# Designing a minibinder against an addiction module antidote protein

The target is the addiction module antidote protein from Desulfurellaceae bacterium.

Target sequence: MTYCELEVSDGIMKKVKHNEWLREQLKDPGFSAEYLTAAAEDEEPAVFLQALRKVAEAQGMATVAKRAGIPRESLYRVLSAKGNPRWSTLAPVVRATGLKIEVVRVT

Starting binder: DPVFDLSSENRRYFFKFLPKFDEAIKKGKVSKELKEELEELKKRAEGEPIYYIVELFEEIIKDLQ

All structures and outcomes here are computed, and none has been confirmed by experiment.

## Mutant 1

Problem: How does the binder fare with R to Y at position 12, P to S at 19 and I to E at 60?

Solution: Predicted affinity is about the same, so the start remains the parent sequence. Binder Y12 gains contact with target A38 and E41, while S19 loosens against target Y35 and A39. Binder E60 hydrogen-bonds to target H18 but gives up packing against K14 and K15. Gains and losses may cancel.

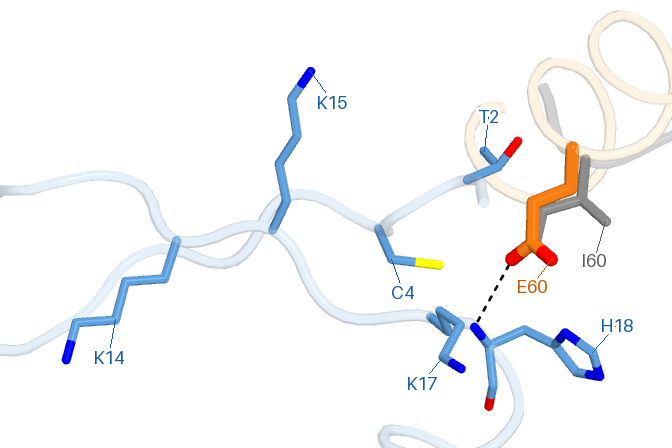
I to E at position 60 near target K14, K15 and H18, with the old side chain gray, the new one orange and target residues blue. Dashes in these pictures mark polar contacts in a single prediction; only those that persist from model to model count as bonds in the text.

## Mutant 2

Problem: What follows from D to N at position 1, D to Y at 63 and L to E at 64?

Solution: The mutant ties in silico and is not kept. Binder N1 hydrogen-bonds to target Q25. Binder Y63 trades a salt bridge with target K14 for packing and a hydrogen bond to D10, while binder E64 pairs with target K15. These added contacts bring no net benefit.

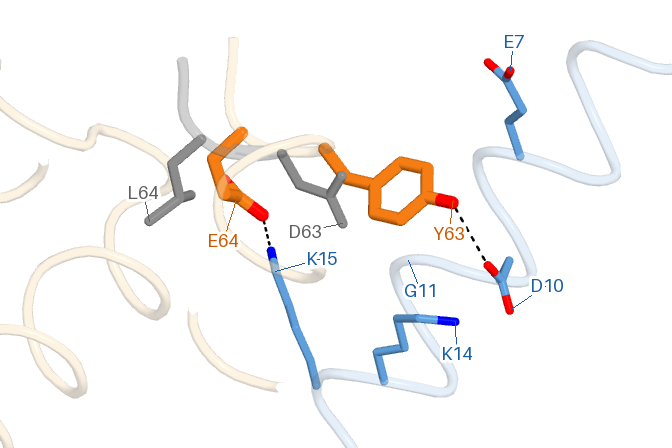
D to Y at position 63 and L to E at 64, near target D10, K14 and K15.

## Mutant 3

Problem: What do F to L at position 15, P to A at 19 and K to H at 26 do?

Solution: The mutant outperforms in silico and becomes the parent sequence. In binder helix 1, L15 keeps contact with target F31 and E34, and A19 with target Y35 and A39. Binder H26 rests against target Q50, whose hydrogen bond passes from binder position 26 to D22. Removing a mid-helix proline may steady the helix, though no substitution is tested alone.

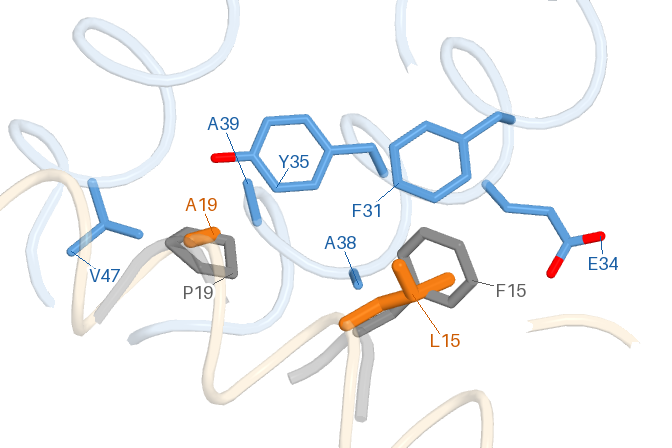
F to L at position 15 and P to A at 19, near target F31, E34, Y35 and A39.

## Mutant 4

Problem: What happens with L to V at position 18, A to Y at 19 and I to Y at 53?

Solution: Predicted affinity is far lower, and the parent sequence stays. Binder V18 keeps target L22 but loses W21 and Y35. Binder Y19 leaves target Y35 and A39 for V47, suggesting that the ring cannot fit where alanine sits. In helix 3, binder Y53 retains target W21.

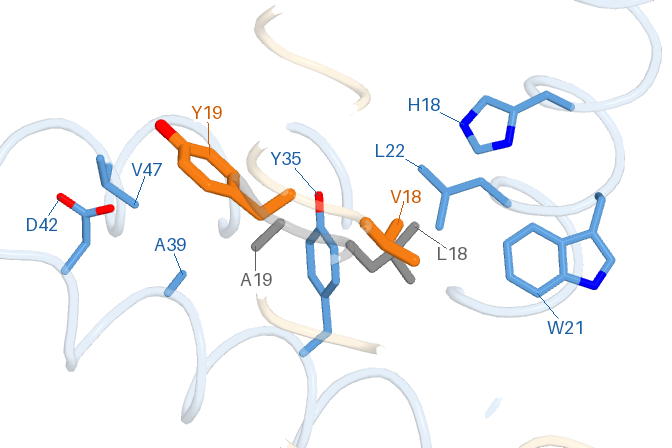
L to V at position 18 and A to Y at 19, near target W21, L22, Y35 and V47.

## Mutant 5

Problem: How do K to R at position 16, K to R at 20 and F to R at 57 affect the binder?

Solution: The mutant underperforms badly in silico and is dropped. Binder R16 and R20 form salt bridges with target E41 and D42, and binder R57 hydrogen-bonds to target H18. However, binder A19 loses target Y35, and binder V3 loses target F31. The new charge pairs may not repay that lost packing.

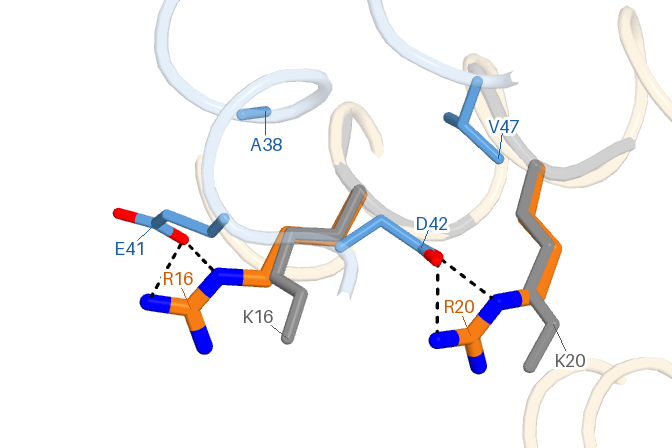
K to R at positions 16 and 20, near target A38, E41 and D42.

## Mutant 6

Problem: What comes of L to D at position 15, K to N at 20 and L to H at 56?

Solution: Predicted affinity falls sharply, so none is kept. The mutant cannot be placed reliably on the target, leaving its contacts unknown. In the parent sequence, L15 lies against target F31 and E34, and L56 against target K14, K17 and H18. Aspartate would plausibly suit neither the ring of F31 nor the charge of E34.

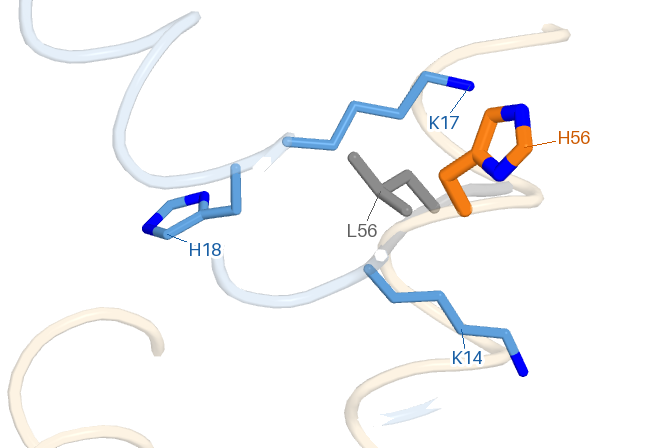
L to H at position 56 near target K14, K17 and H18, with the mutant overlaid on the parent sequence's pose.

## Mutant 7

Problem: How does the binder respond to R to M at position 12, L to N at 15 and E to D at 23?

Solution: It underperforms by a wide margin in silico, and the parent sequence stands. Binder M12 loses the salt bridge to target E41, and binder N15 only grazes target F31 and E34. The shorter binder D23 keeps target V47 but loses A46 and Q50. Thinner packing along helix 1 is a likely cause.

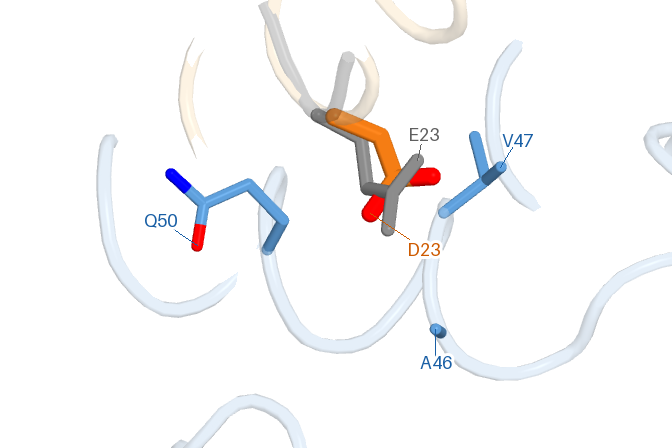
E to D at position 23, near target A46, V47 and Q50.

## Mutant 8

Problem: What results from F to A at position 4, E to L at 23 and F to Q at 57?

Solution: Predicted affinity is higher, making this the new parent sequence. Binder L23 meets target A46, V47 and Q50, as glutamate does, but probably suits this largely nonpolar patch better. Binder Q57 hydrogen-bonds to target H18, which phenylalanine hardly reaches. In the binder's opening loop, A4 releases target F31 and E34, while P2 settles against target W21 and Q25. The credit cannot be divided.

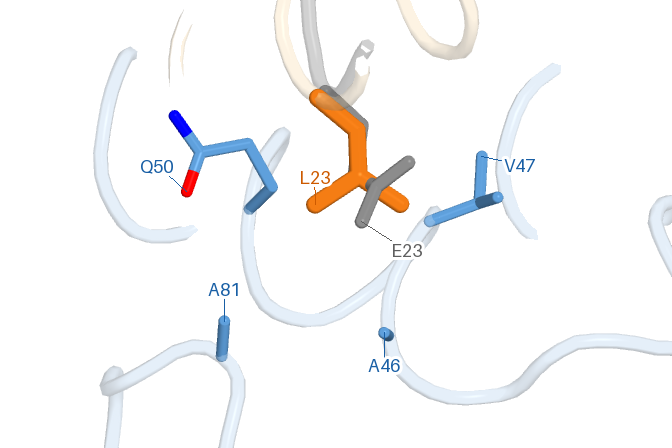
E to L at position 23, near target A46, V47 and Q50.

## Mutant 9

Problem: Do R to E at position 12, L to F at 15 and Q to W at 57 change the prediction?

Solution: Hardly at all, so the parent sequence stays. Binder E12 puts a like charge beside target E41, but binder K16 takes over the salt bridge, perhaps compensating. Binder F15 covers the same target residues as leucine, and binder W57 keeps the hydrogen bond to target H18 while adding W21.

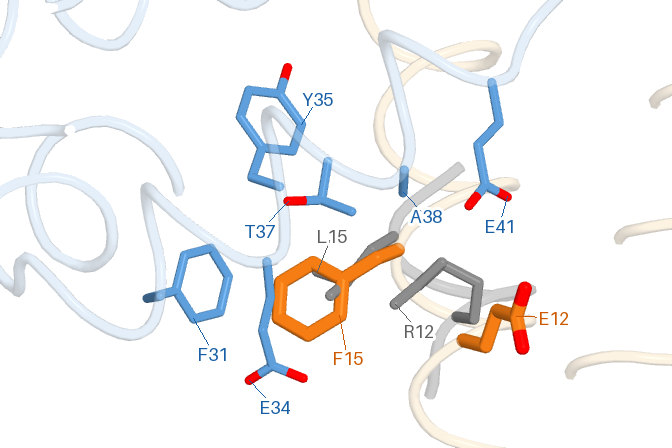
R to E at position 12 and L to F at 15, near target F31, Y35 and E41.

## Mutant 10

Problem: What is the effect of K to F at position 20, L to F at 23 and L to S at 64?

Solution: The mutant matches the parent sequence in silico without replacing it. Binder F20 forfeits the salt bridge to target D42, which therefore seems dispensable. Binder F23 keeps leucine's target partners and adds E44. Binder position 64 merely brushes target K15 either way.

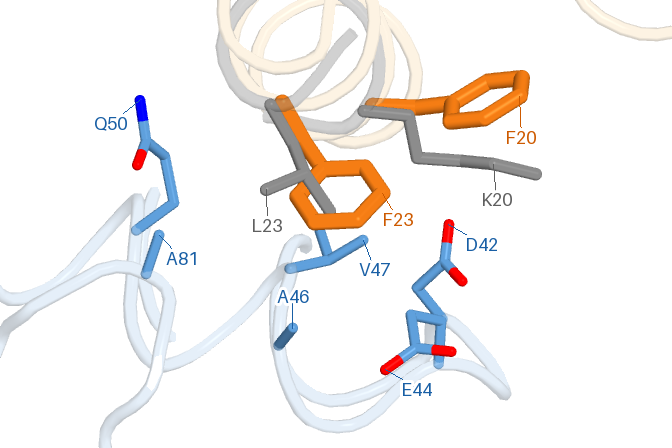
K to F at position 20 and L to F at 23, near target D42, E44, A46 and V47.

## Mutant 11

Problem: How do L to F at position 18, K to G at 20 and Q to I at 57 play out?

Solution: Predicted affinity is much lower, and all are discarded. Binder L18 touches target W21, L22, F31 and Y35, whereas F18 keeps only W21, suggesting that shape matters here. Binder G20 loses target D42 and may weaken the helix. Binder I57 cannot hydrogen-bond to target H18.

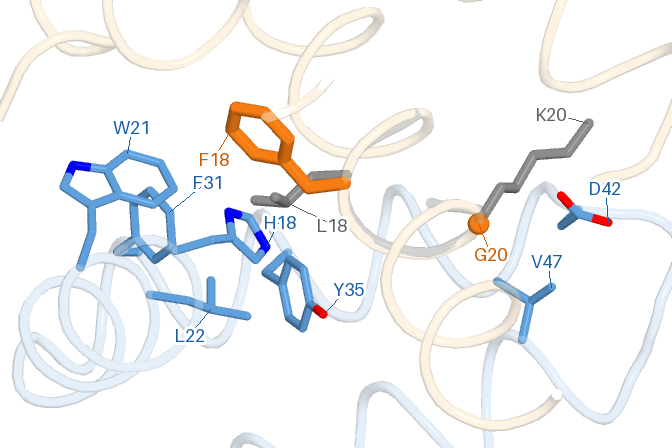
L to F at position 18 and K to G at 20, near target W21, L22, Y35 and D42.

## Mutant 12

Problem: What about R to W at position 12, F to Q at 14 and D to T at 63?

Solution: This mutant underperforms in silico and is set aside. Binder W12 lies against target T37, A38 and E41 without a salt bridge, and binder T63 loses the one to target K14. Binder Q14 lets go of target W21. Since both bridges go in earlier ties, the missing aromatic contact is the likelier cause.

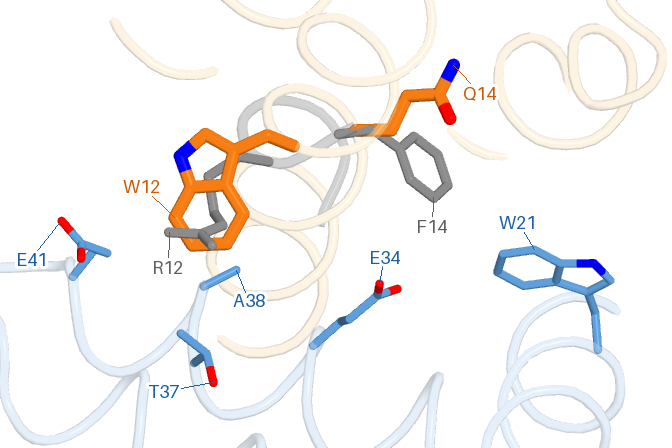
R to W at position 12 and F to Q at 14, near target W21, A38 and E41.

## Mutant 13

Problem: Where do D to V at position 22, E to R at 36 and I to A at 50 leave the binder?

Solution: Predicted affinity stays level, and the parent sequence is retained. Binder V22 still touches target K54 but loses the salt bridge, along with the hydrogen bond to target Q50. Binder A50 no longer reaches target W21, and binder position 36, in helix 2, has no lasting target contact.

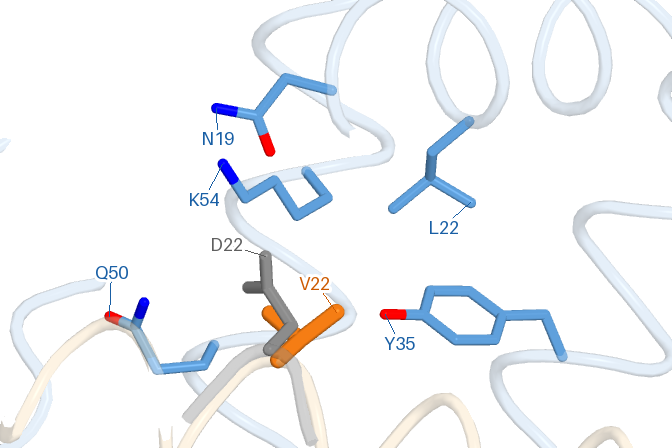
D to V at position 22, near target Q50 and K54.

## Mutant 14

Problem: How does the binder do with P to A at position 2, D to V at 22 and Y to P at 52?

Solution: It performs about equally in silico, so nothing carries forward. Binder A2 loosens from target W21 and Q25 while binder V3 picks up target F31, suggesting an adaptable loop. Binder V22 again rests on target K54, and P52 loses only a faint contact with target W21.

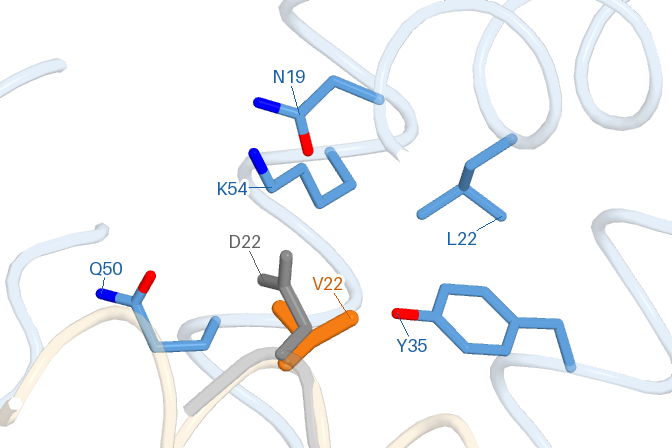
D to V at position 22, beside target Y35, Q50 and K54.

## Mutant 15

Problem: What follows from F to L at position 14, L to A at 15 and Q to E at 57?

Solution: Predicted affinity is lower, and the parent sequence holds. Binder L14 scarcely reaches target W21, and binder A15 keeps target F31 but loses E34 and Y35. Binder E57 preserves the hydrogen bond to target H18. The smaller side chains probably leave the target's aromatic rings poorly covered.

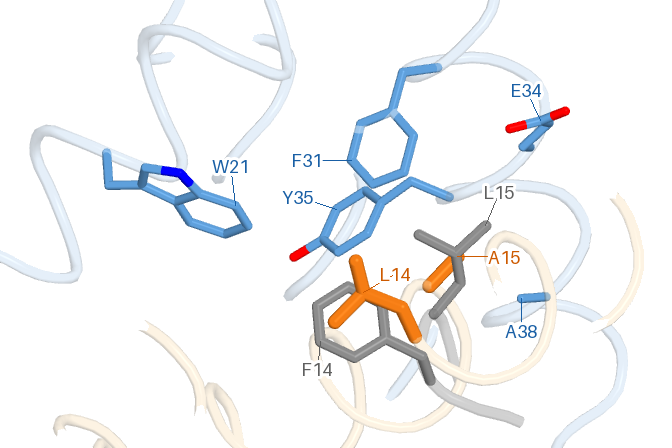
F to L at position 14 and L to A at 15, near target W21, F31 and Y35.

## Mutant 16

Problem: What happens with P to A at position 2, D to V at 22 and L to I at 64?

Solution: The result is a tie in silico, and the mutant is not adopted. Binder A2 and V22 behave as in mutant 14, while binder I64 loses a marginal contact with target K15. Aspartate's polar contacts at position 22 again appear optional.

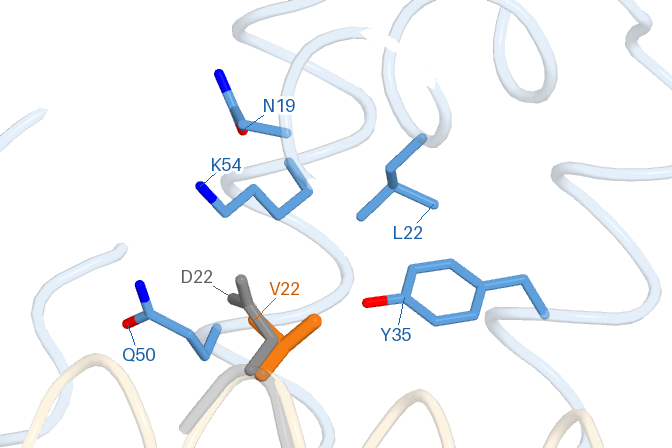
D to V at position 22, near target L22, Q50 and K54.

## Mutant 17

Problem: What do D to S at position 1, D to Q at 5 and L to I at 64 do?

Solution: Predicted affinity is essentially unchanged, as is the parent sequence. Binder S1, like aspartate, only skims target F31, while binder Q5 and I64 make no lasting target contact. These positions near the chain ends seem to contribute little.

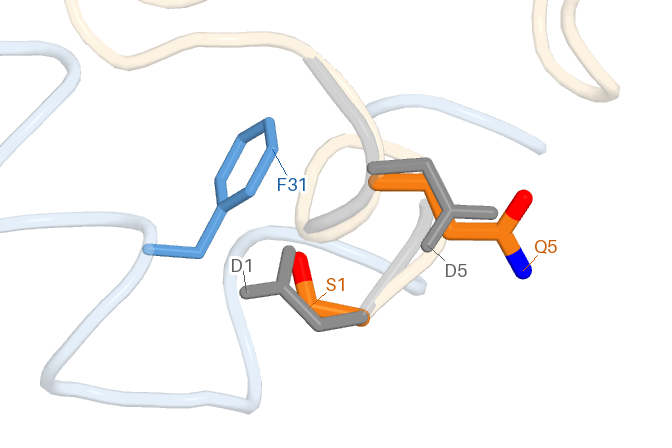
D to S at position 1 and D to Q at 5, with target F31.

## Mutant 18

Problem: How do P to A at position 2, D to V at 22 and L to H at 23 fare?

Solution: The mutant draws level in silico and is not kept. Binder A2 this time holds target W21 and Q25. Binder V22 and H23 both lose target Q50, but H23 still covers target A46 and V47, which may be enough.

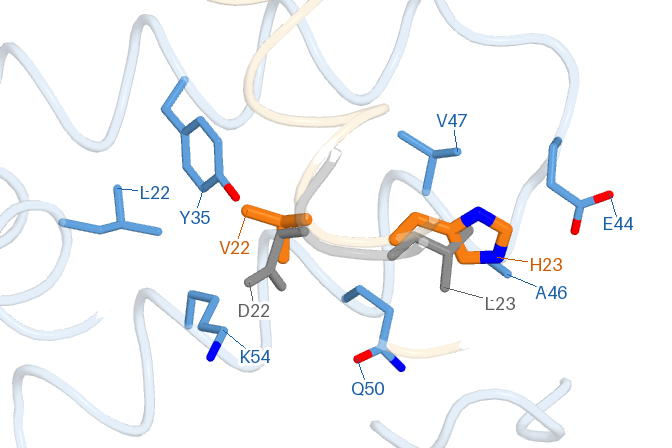
D to V at position 22 and L to H at 23, near target A46, V47, Q50 and K54.

## Mutant 19

Problem: What comes of A to E at position 19, E to V at 59 and L to A at 64?

Solution: Predicted affinity drops steeply, and the parent sequence stays. Binder E19 still touches target Y35 and A39, but presumably forces a charge into a snug nonpolar site. Binder V59 keeps contact with target K14 without the salt bridge, which may also matter. Binder A64 loses only a slight contact with target K15.

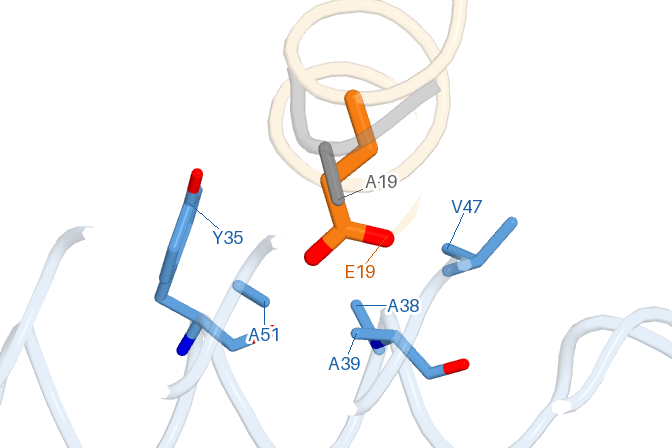
A to E at position 19, near target Y35, A39 and V47.

## What this target wants

The best design is mutant 8, which also carries the substitutions of mutant 3. It far outperforms the start in silico, with a confidently predicted interface.

Final binder: DPVADLSSENRRYFLKFLAKFDLAIHKGKVSKELKEELEELKKRAEGEPIYYIVELQEEIIKDLQ

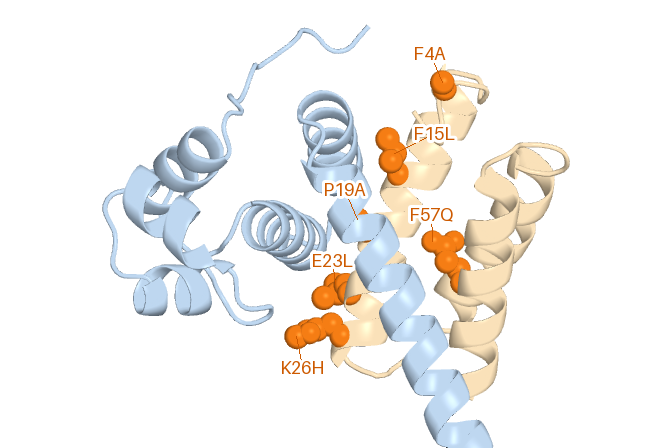
The final complex, with the target pale blue, the binder pale orange and side chains that differ from the start as orange spheres.

Because substitutions come in groups, preferences at single positions are inferences. The predictions favor a nonpolar face on binder helix 1: F at 14 against target W21, L or F at 15 against target F31 and Y35, and L at 18 among target W21, L22, F31 and Y35. Binder position 19 suits a small residue, such as A, beside target Y35 and A39. At binder position 23, L, F or H can cover target A46 and V47.

On binder helix 3, the favored design sets L56 and I60 against the target stretch from K14 to H18, offers target H18 a hydrogen bond from Q57, and pairs E59 with target K14. The salt bridges from binder positions 12, 20, 22 and 63 appear replaceable, and the chain ends are tolerant.

The predictions argue against shrinking binder position 14, putting small or polar residues at 15, reshaping L18, or placing bulk or charge at 19. They give no reason to trade this packing for extra salt bridges.